# Fitting a Nanobody to an AAA ATPase Domain: A Worked Example

The target is an Orc1-like AAA ATPase domain-containing protein from *Euzebya*; the chain shown may be one domain of it. Proteins of the AAA family use ATP to drive changes in shape. The binder is a nanobody, a single antibody domain that meets its target mainly through three loops, CDR1 to CDR3. Every structure and every binding effect described here, however plausible, is computed and not measured.

Target sequence: MTPFVGRRREVDALTARAVAGLDGESGVVVVAGPPGIGKSTLVDVVLAPLRSRDPIEVRHAHPDVPGWGLAALRGLIPPALVPPAPHIVVLEDLERLPLPALLALPEAVEGVRAARLLVIAQLCTTEDTPAAVHRMLEDPRLEVTRLRPLSSRDVEEMVVSAGLGAPGGRVSRAVQRATDGNPGLVRALVDTLVAEGAAS

Starting nanobody sequence: EVQLVESGGGVVQPGGSLRLSCAASGSFDSINLMAWYRQAPGKQRELVALITGDGSISSADSVKGRFTISRVNAKDTVYLQMNSLRPEDTALYYCYMAAYGGSSLKPYWGQGTLVTVSS

A model of the two together, with the target as the first chain:
């Protein structure tokens, strides 16, 4: 079992928000960040203790979804259901939507509230992400969390937990320099180093 | 190491009350949340009630108005006050805690305490 490292503020904030969502505080939360930054891991860690209370629906954006704007988003968000109904819907891979559909996300908020849902949407951003998407993320109808790289202390904890030296050691500093705190890169590099150590 | 110790289970008649307690011990920094789960024979484990580190609570619809979760601020102890008990509340009740040690968030489970509501 691999412990979840870092993100204490984001984990605690999203946990409180998800708990409020289970009690009817609807809305749209967007977790945004580059590939490997840990968006899905954060959401999974937060939702793991909650899954057995109510079903949590996971939907994936698909690049071939026909339609534009709100119509495409309605296909991803289930209609309000008579009990038992999900209180939380996770939307993954939103960057795969056609741009007009993605930019309509703030307009979906009223329908999400009418359905008494909390939507937790994951959006991968890169250097190629259009400026219009970044402007959309500033819309006050969305509750946006932008994930940043792990701190050097968090990287050190991942390295030390894997058995790759003492706190403050050279391996931890080398991993930090090579990955710039990207959790996906840290995990990949740490796994490689563990495998090489086991092979020796 | 962190341990969760439940107590307060037992046999009670329908309409009766029990109070479960769970004490966390060991070395940890802070609590993300504590919760009570239950598992009846042949069924999946389900969340009954939770309390976050900042004191927010939520309960399953099936126990709202009957069960109350609370936490003692000076100790890492959580309680479940169970009132108006019904035969369908018969289950093994587990304490759960998600807590930080340094930067790591880890889940912890108790061994469970049995509640039997005789019909």
């Amino acid at each position: 079992m691999t412990p979840f490292v870092g993100r204490r503020r984001e984990v605690d904030a999203l946990t409180a928000r998800a708990v409020a969502g289970l009690d009817g505080e609807s809305g749209v939360v967007v977790v945004a960040g580059p590939p490997g930054i840990g968006k899905s891991t954060l959401v999974d860690v937060v939702l793991a203790p909650l899954r057995s209370r109510d079903p949590i629906e996971v939907r994936h954006a698909h690049p071939d979804v026909p339609g534009w704007g709100l119509a495409a988003l309605r296909g991803l968000i289930p209609p309000a259901l008579v009990p038992p109904a999900p209180h939380i819907v996770v939307l993954e891979d939103l960057e795969r939507l056609p741009l007009p559909a993605l930019l309509a996300l703030p307009e979906a908020v009223e329908g999400v509230r009418a359905a008494r849902l909390l939507v937790i949407a994951q959006l991968c951003t890169t250097e190629d992400t259009p400026a219009a998407v970044h402007r959309m993320l500033e819309d006050p109808r969305l509750e946006v969390t932008r994930l940043r790289p792990l701190s050097s202390r968090d990287v050190e904890e991942m390295v030390v937990s894997a058995g790759l030296g003492a706190p403050g050691g050279r391996v931890s500093r080398a991993v930090q320099r090579a990955t710039d705190g990207n959790p996906g890169l840290v995990r990949a590099l740490v796994d490689t180093l563990v495998a090489e150590g086991a092979a020796s | 190491e962190v341990q969760l110790v439940e107590s307060g289970g037992g046999v009670v008649q329908p309409g009766g009350s029990l109070r479960l307690s769970c004490a966390a011990s060991g070395s940890f920094d802070s609590i993300n949340l504590m919760a009570w789960y239950r598992q009846a024979p042949g069924k999946q484990r389900e969340l009954v009630a939770l309390i976050t580190g900042d004191g927010s609570i939520s309960s399953a619809d099936s126990v709202k108005g009957r069960f109350t979760i609370s936490r003692v601020n000076a100790k890492d102890t959580v309680y479940l006050q169970m009132n108006s008990l019904r035969p369908e509340d018969t289950a093994l009740y587990y304490c759960y805690m998600a807590a930080y040690g340094g930067s790591s968030l880890k889940p912890y489970w108790g061994q469970g305490t049995l509640v039997t509501v005789s019909s």

Residues are numbered sequentially along each chain as shown.

## The site

The target's site combines its first loop (M1 to R7), the helix that follows (R8 to L22), a second helix around P49 to R53, and a patch near R153 to E157. It is chemically mixed: V11, V19 and P49 are nonpolar, D12, D154 and E157 are acidic, and R8, R53 and R153 are basic.

In the starting design, CDR1 and CDR2 lie over the two helices, while CDR3 runs along the first loop and reaches the acidic patch. Each mutant below is compared with the working design, the best found so far.

## N32Y with Y100W

N32, in CDR1, hydrogen-bonds to target D12 and T15. Y100, in CDR3, hydrogen-bonds to D12 and the backbone of R8, and lies against both residues.

Predicted binding by the double mutant trails far behind that of the working design, which stays unchanged. Y32 keeps a hydrogen bond to T15 and touches V11, but loses D12. W100 touches G6, R8 and V11 and also loses D12. The lost polar contacts with D12 may explain the drop, though the two mutations cannot be separated.

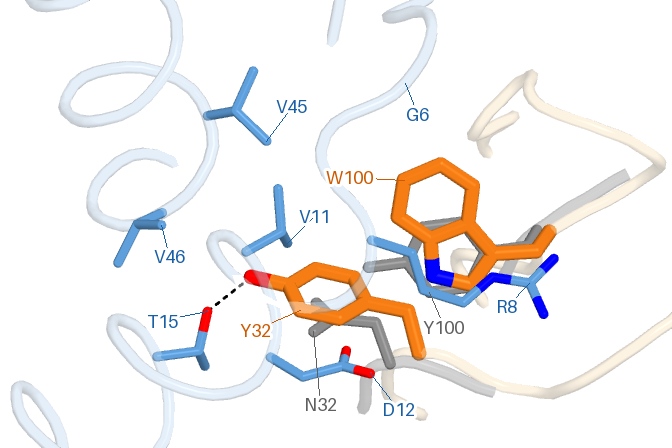
N32Y and Y100W near target R8, V11, D12 and T15, with old side chains in gray, new ones in orange and target residues in blue. These views use one predicted model apiece and draw its polar contacts as dashes; the text goes by what most predictions agree on, which may be fewer bonds.

## N32D with S104D

N32 bonds to D12 and T15 as before. S104, in CDR3, hydrogen-bonds to E157 through both its side chain and its backbone.

N32D with S104D is predicted to impair binding severely, and the working design stands. The model offers no reliable placement for either new residue. Both mutations bring negative charge toward acidic target residues, so repulsion is a likely cause.

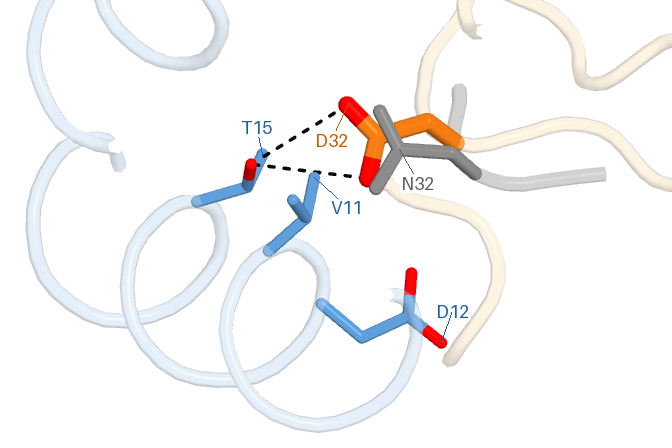
N32D beside target V11, D12 and T15.

## L33I with Y100W

L33, in CDR1, rests on P49. Y100 makes the D12 and R8 contacts already described.

The computed effect on binding is favorable, and both mutations enter the working design. I33 still rests on P49. W100 now spreads over G6, R7, R8, V11 and D12 and keeps a hydrogen bond to D12, although S30 loses its own to R8. The broader aromatic surface of tryptophan probably helps. Since Y100W also appears in the first mutant, N32Y becomes the likelier culprit there.

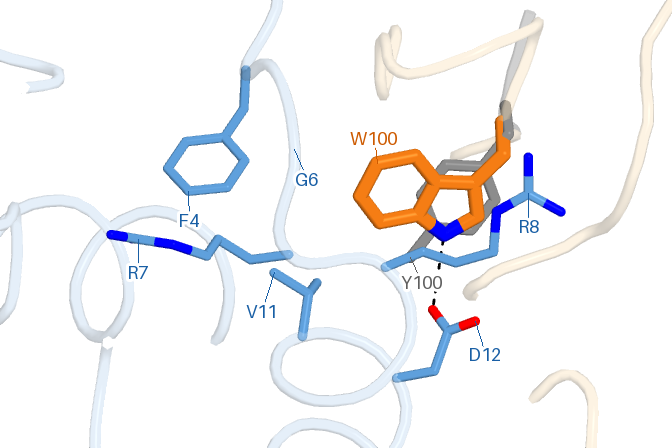
Y100W among target G6, R7, R8, V11 and D12.

## N32K with W100K

N32 bonds to D12 and T15 and touches T15. W100 covers G6 to R8, V11 and D12.

The double mutant's predicted affinity sinks far below that of the working design, which is retained. Neither lysine has a dependable modelled position. W100K replaces a broad aromatic ring with a positive charge close to R7 and R8, a plausible source of repulsion.

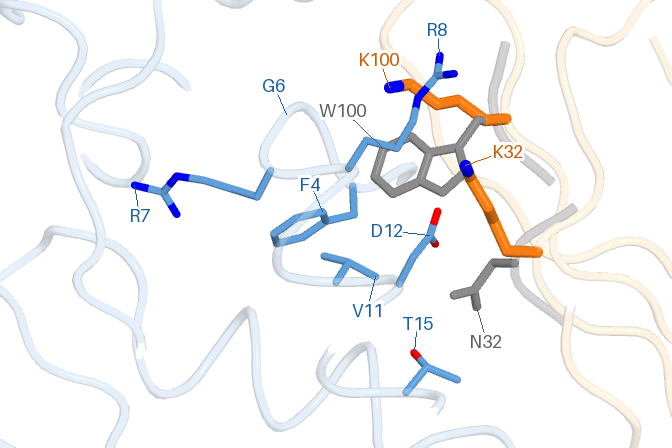
N32K and W100K, laid onto the earlier design's pose, near target R7, R8, D12 and T15.

## S59A, S103N and L105V

S59, in CDR2, only grazes R53. S103, in CDR3, pairs backbone to backbone with G6, hydrogen-bonds to D154 and E157, and lies against both acids. L105 pairs with F4 through its backbone.

Predicted binding by the triple mutant trails that of the working design, so none of the mutations is kept. N103 keeps its hydrogen bonds but no longer lies snugly against D154 and E157. V105 keeps its pairing and touches F4, and A59 gains a backbone hydrogen bond to R53. Elsewhere, binder D61 loses its salt bridge with R53, which may account for part of the decline.

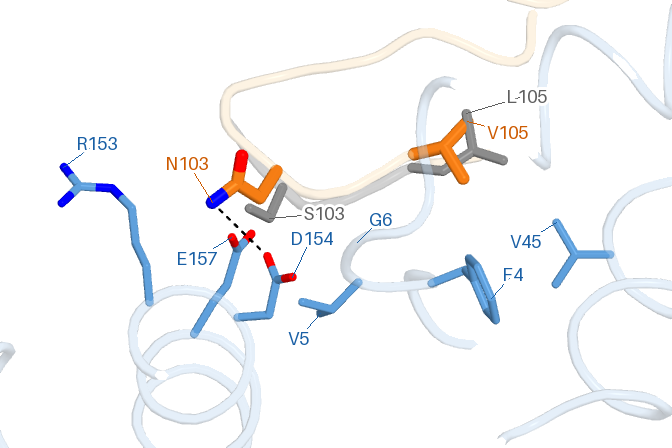
S103N and L105V near target F4, G6, D154 and E157.

## I57M, Y96L and L105I

I57, in CDR2, skims V19 and D23. Y96, in CDR3, rests on P49, and L105 pairs with the backbone of F4.

I57M, Y96L and L105I together are predicted to impair binding badly, and the working design is unchanged. No new contacts can be trusted. All three replacements are nonpolar, and the available contacts do not explain so large a loss.

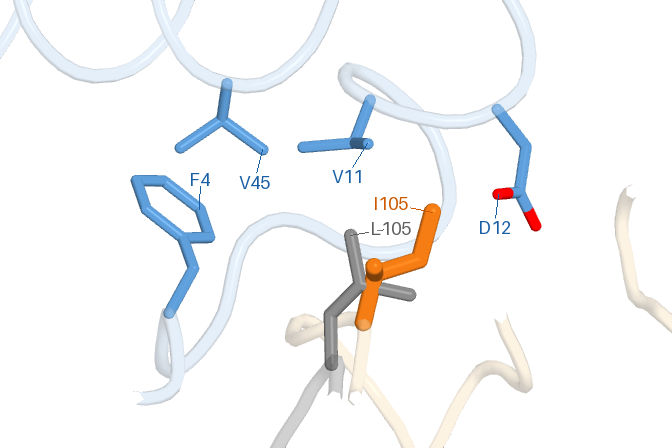
L105I, laid onto the earlier design's pose, near target F4, V11 and V45.

## S30Q, N32Y and W100A

S30, in CDR1, makes only slight contact with R8. N32 holds D12 and T15, and W100 covers the G6 to D12 region.

The computed effect on binding is strongly unfavorable, and the working design stays. The model does not settle on a position for the new residues. W100A removes nearly all of a large aromatic side chain, which probably contributes, but N32Y and S30Q may share the blame.

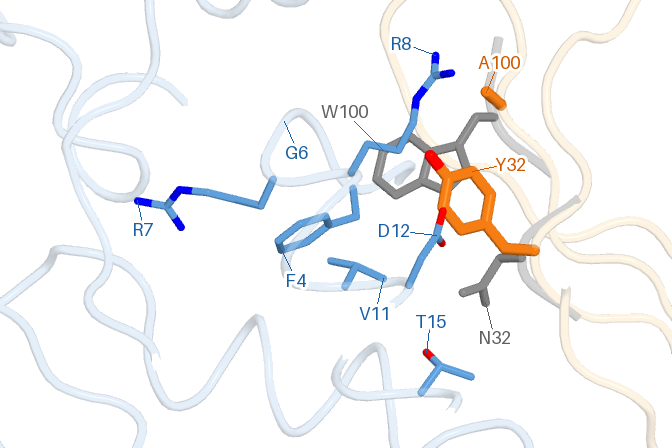
N32Y and W100A, laid onto the earlier design's pose, near target R7, R8, V11 and D12.

## I33L, W100Y and S103A

I33 rests on P49, W100 spans G6 to D12, and S103 bonds to G6, D154 and E157.

The triple mutant's predicted affinity falls below that of the working design, which is kept. L33 still meets P49. Y100 recovers a hydrogen bond to the backbone of R8 and keeps D12, but gives up G6, R7 and V11. A103 retains only nonbonded contact with E157, and S104 loses its hydrogen bonds there. Alanine has no polar side chain to offer D154, a likely part of the cost.

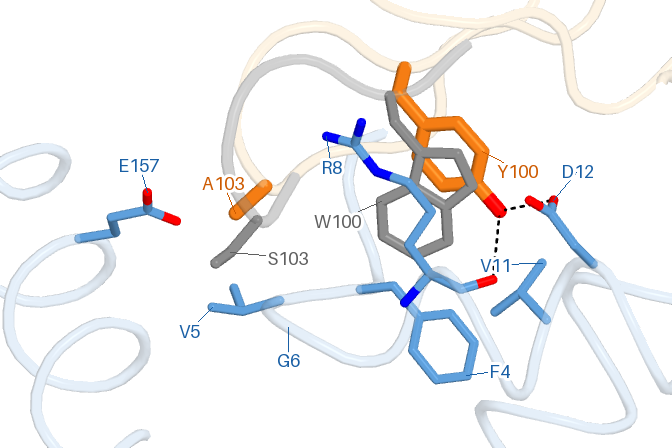
W100Y and S103A near target G6, R8, D12 and E157.

## W100Q with S103R

W100 and S103 hold the contacts just described for the working design.

Predicted binding by the double mutant falls far short of the working design's, so neither mutation is carried forward. The new side chains have no reliable placement. Glutamine lacks the aromatic surface of tryptophan, which may matter, but this mutant alone cannot show what S103R contributes.

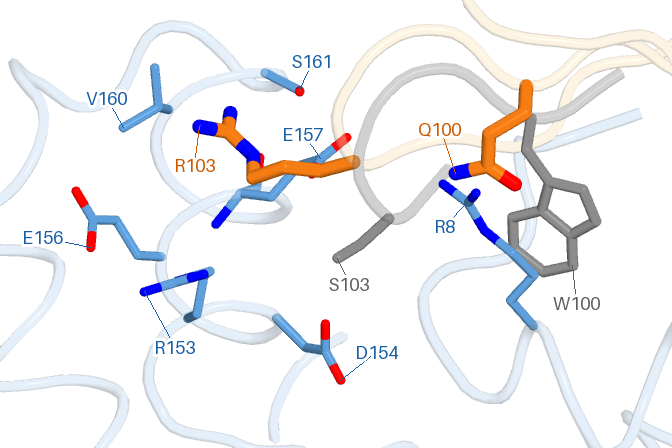
W100Q and S103R, laid onto the earlier design's pose, near target R8, R153, D154 and E157.

## S56R, S58T and S103R

S56, in CDR2, brushes A16 and V19. Its neighbor S58 hydrogen-bonds to D23 and R53. S103 bonds to G6, D154 and E157.

The three mutations together are predicted to improve binding, and all enter the working design. R56 lies along A16, V19 and A20 and forms a salt bridge with E25. T58 gives up its hydrogen bonds and rests on V19. R103 keeps the backbone pairing with G6 and gains a salt bridge with D154, despite sitting near the like-charged R153. Opposite charges meeting at E25 and D154 offer a reasonable explanation, though the share of each mutation is unknown.

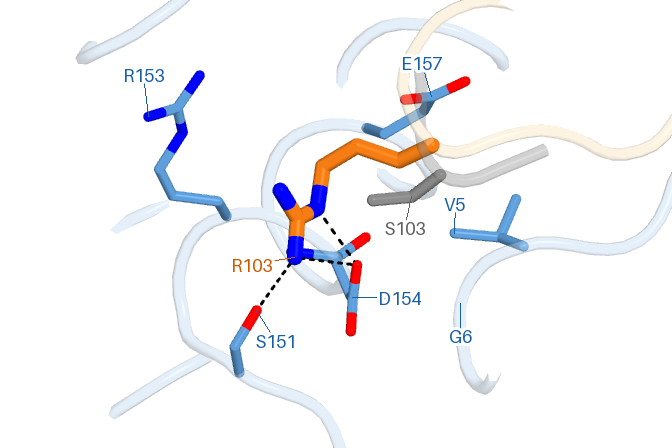
S103R near target G6, R153, D154 and E157.

## G101V with K106R

G101 and K106, both in CDR3, have no lasting contact with the target.

The predicted effect on binding is negligible, and the working design remains as it was. V101 still meets nothing steadily, while R106 reaches P3. G102 gains a backbone hydrogen bond to R8 as S30 loses its bond to the same residue, so gains and losses may roughly cancel.

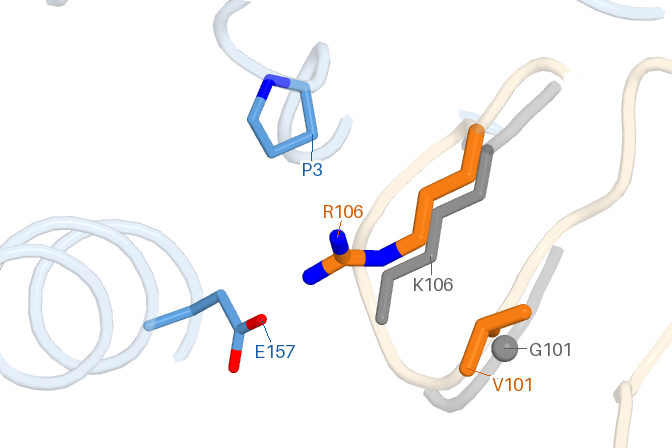
G101V and K106R near target P3 and E157.

## L50Q, I57L and Y96L

These residues make only light contact: binder L50 with V19, P49 and target L50, I57 with V19, and Y96 with P49.

The triple mutant's predicted affinity drops below that of the working design, and its mutations are set aside. Q50 and L57 still touch the target lightly, whereas L96 settles on P49. N32 and I33 gain contact with T15, but R103 loses E157. Polar Q50 suits its nonpolar surroundings poorly, one possible reason for the decline.

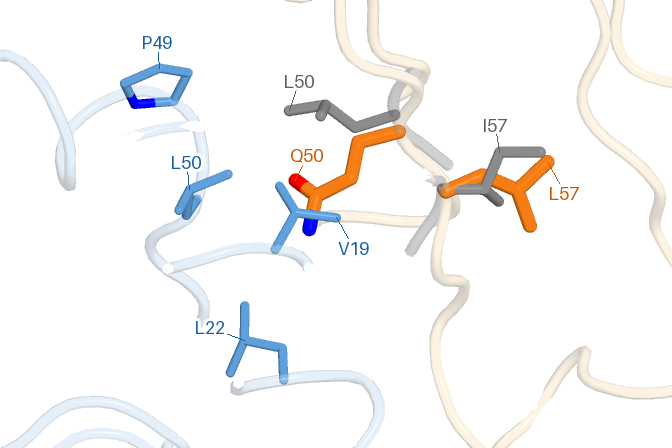
L50Q and I57L near target V19, L22, P49 and L50.

## T58S, Y96D and L105F

T58 rests on V19, Y96 grazes P49, and L105 pairs with the backbone of F4.

Predicted binding by the triple mutant is weaker than the working design's, which is retained. S58 trades V19 for a hydrogen bond to D23. F105 keeps its pairing and touches F4, V11 and V45, yet this added contact does not rescue the mutant. Y96D places a charge beside nonpolar P49, which may be part of the problem.

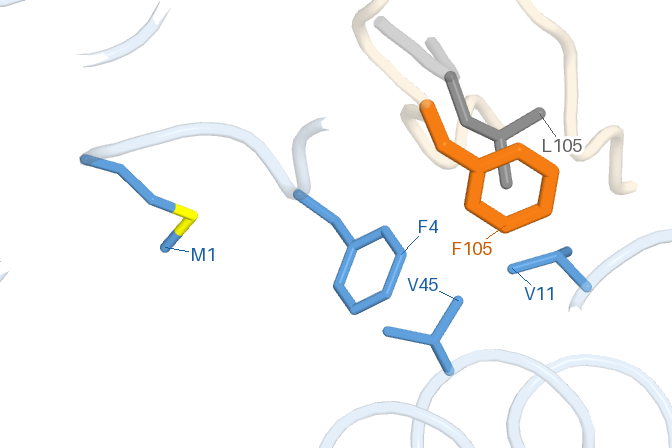
L105F near target M1, F4, V11 and V45.

## A98I with P107D

A98, in CDR3, has no steady contact with the target. P107, near the end of the same loop, rests on M1.

A98I with P107D is predicted to improve binding, and both mutations join the working design. I98 now touches M1 and P49, while D107 stays against M1 and hydrogen-bonds to its backbone. D29 also regains a salt bridge with R8. Added nonpolar surface at 98 and a new polar contact at 107 both fit the gain, but their effects are not separated.

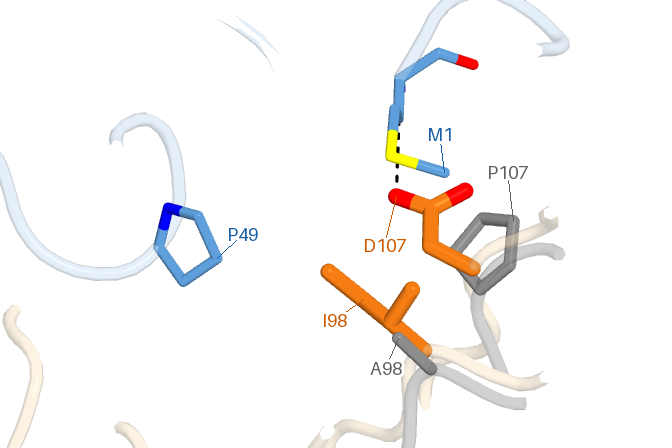
A98I and P107D near target M1 and P49.

## T58S with D107P

T58 rests on V19 and hydrogen-bonds to R53. D107 holds M1 as just described.

The computed effect on binding is unfavorable, and the working design stands. S58 keeps R53 but loses V19, and P107 has no lasting contact. Proline cannot replace the hydrogen bond made by the aspartate side chain, a likely contributor.

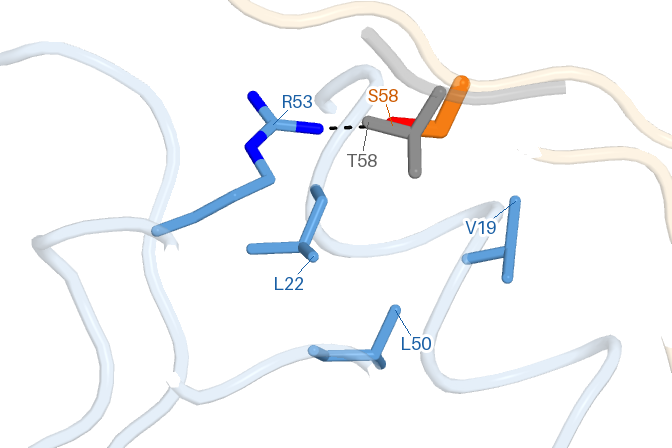
T58S near target V19, L22, L50 and R53.

## The final design

The best design overall is the A98I with P107D mutant, which also carries L33I, S56R, S58T, Y100W and S103R. Its binding is predicted to be far stronger than the starting design's.

Final nanobody sequence: EVQLVESGGGVVQPGGSLRLSCAASGSFDSINIMAWYRQAPGKQRELVALITGDGRITSADSVKGRFTISRVNAKDTVYLQMNSLRPEDTALYYCYMIAWGGRSLKDYWGQGTLVTVSS

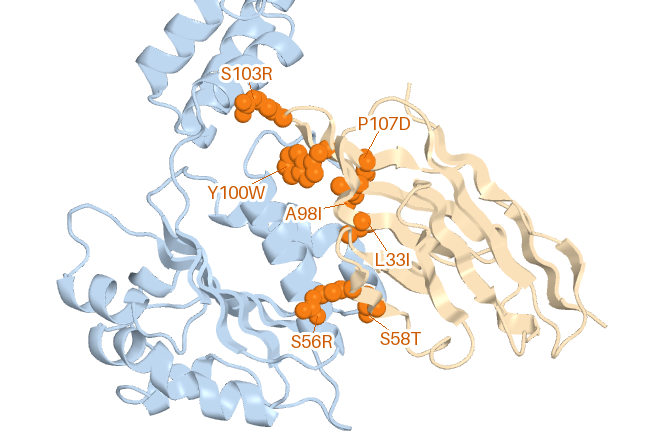
The whole final complex, with the target in pale blue, the nanobody in pale orange and the side chains that differ from the start as orange spheres.

## What this target wants from a binder

The predictions favor a large aromatic residue at 100, ideally tryptophan, spread over G6 to V11 while bonded to D12. Every mutant that replaces W100 is predicted to lose, though always alongside other changes. They also favor keeping N32, a small polar residue that serves D12 and T15; tyrosine, aspartate and lysine all appear there only in mutants predicted to fall far behind.

Arginines at 56 and 103 suit the acidic E25 and D154, and asparagine or alanine at 103 appears only in mutants predicted to be weaker. Threonine at 58 can rest on V19, whereas both mutants that return it to serine are predicted to fare worse. Nonpolar residues at 33 and 98 fit P49, and aspartate at 107 fits the backbone of M1. Leucine at 105 is best left alone: valine, isoleucine and phenylalanine all accompany predicted losses.

The main things to avoid are negative charge near D12 and E157, positive charge in place of W100, and, more tentatively, an acidic side chain at 96 beside P49 or a polar one at 50. Because mutations were mostly tested in groups, these remain guides drawn from predictions, not proven rules.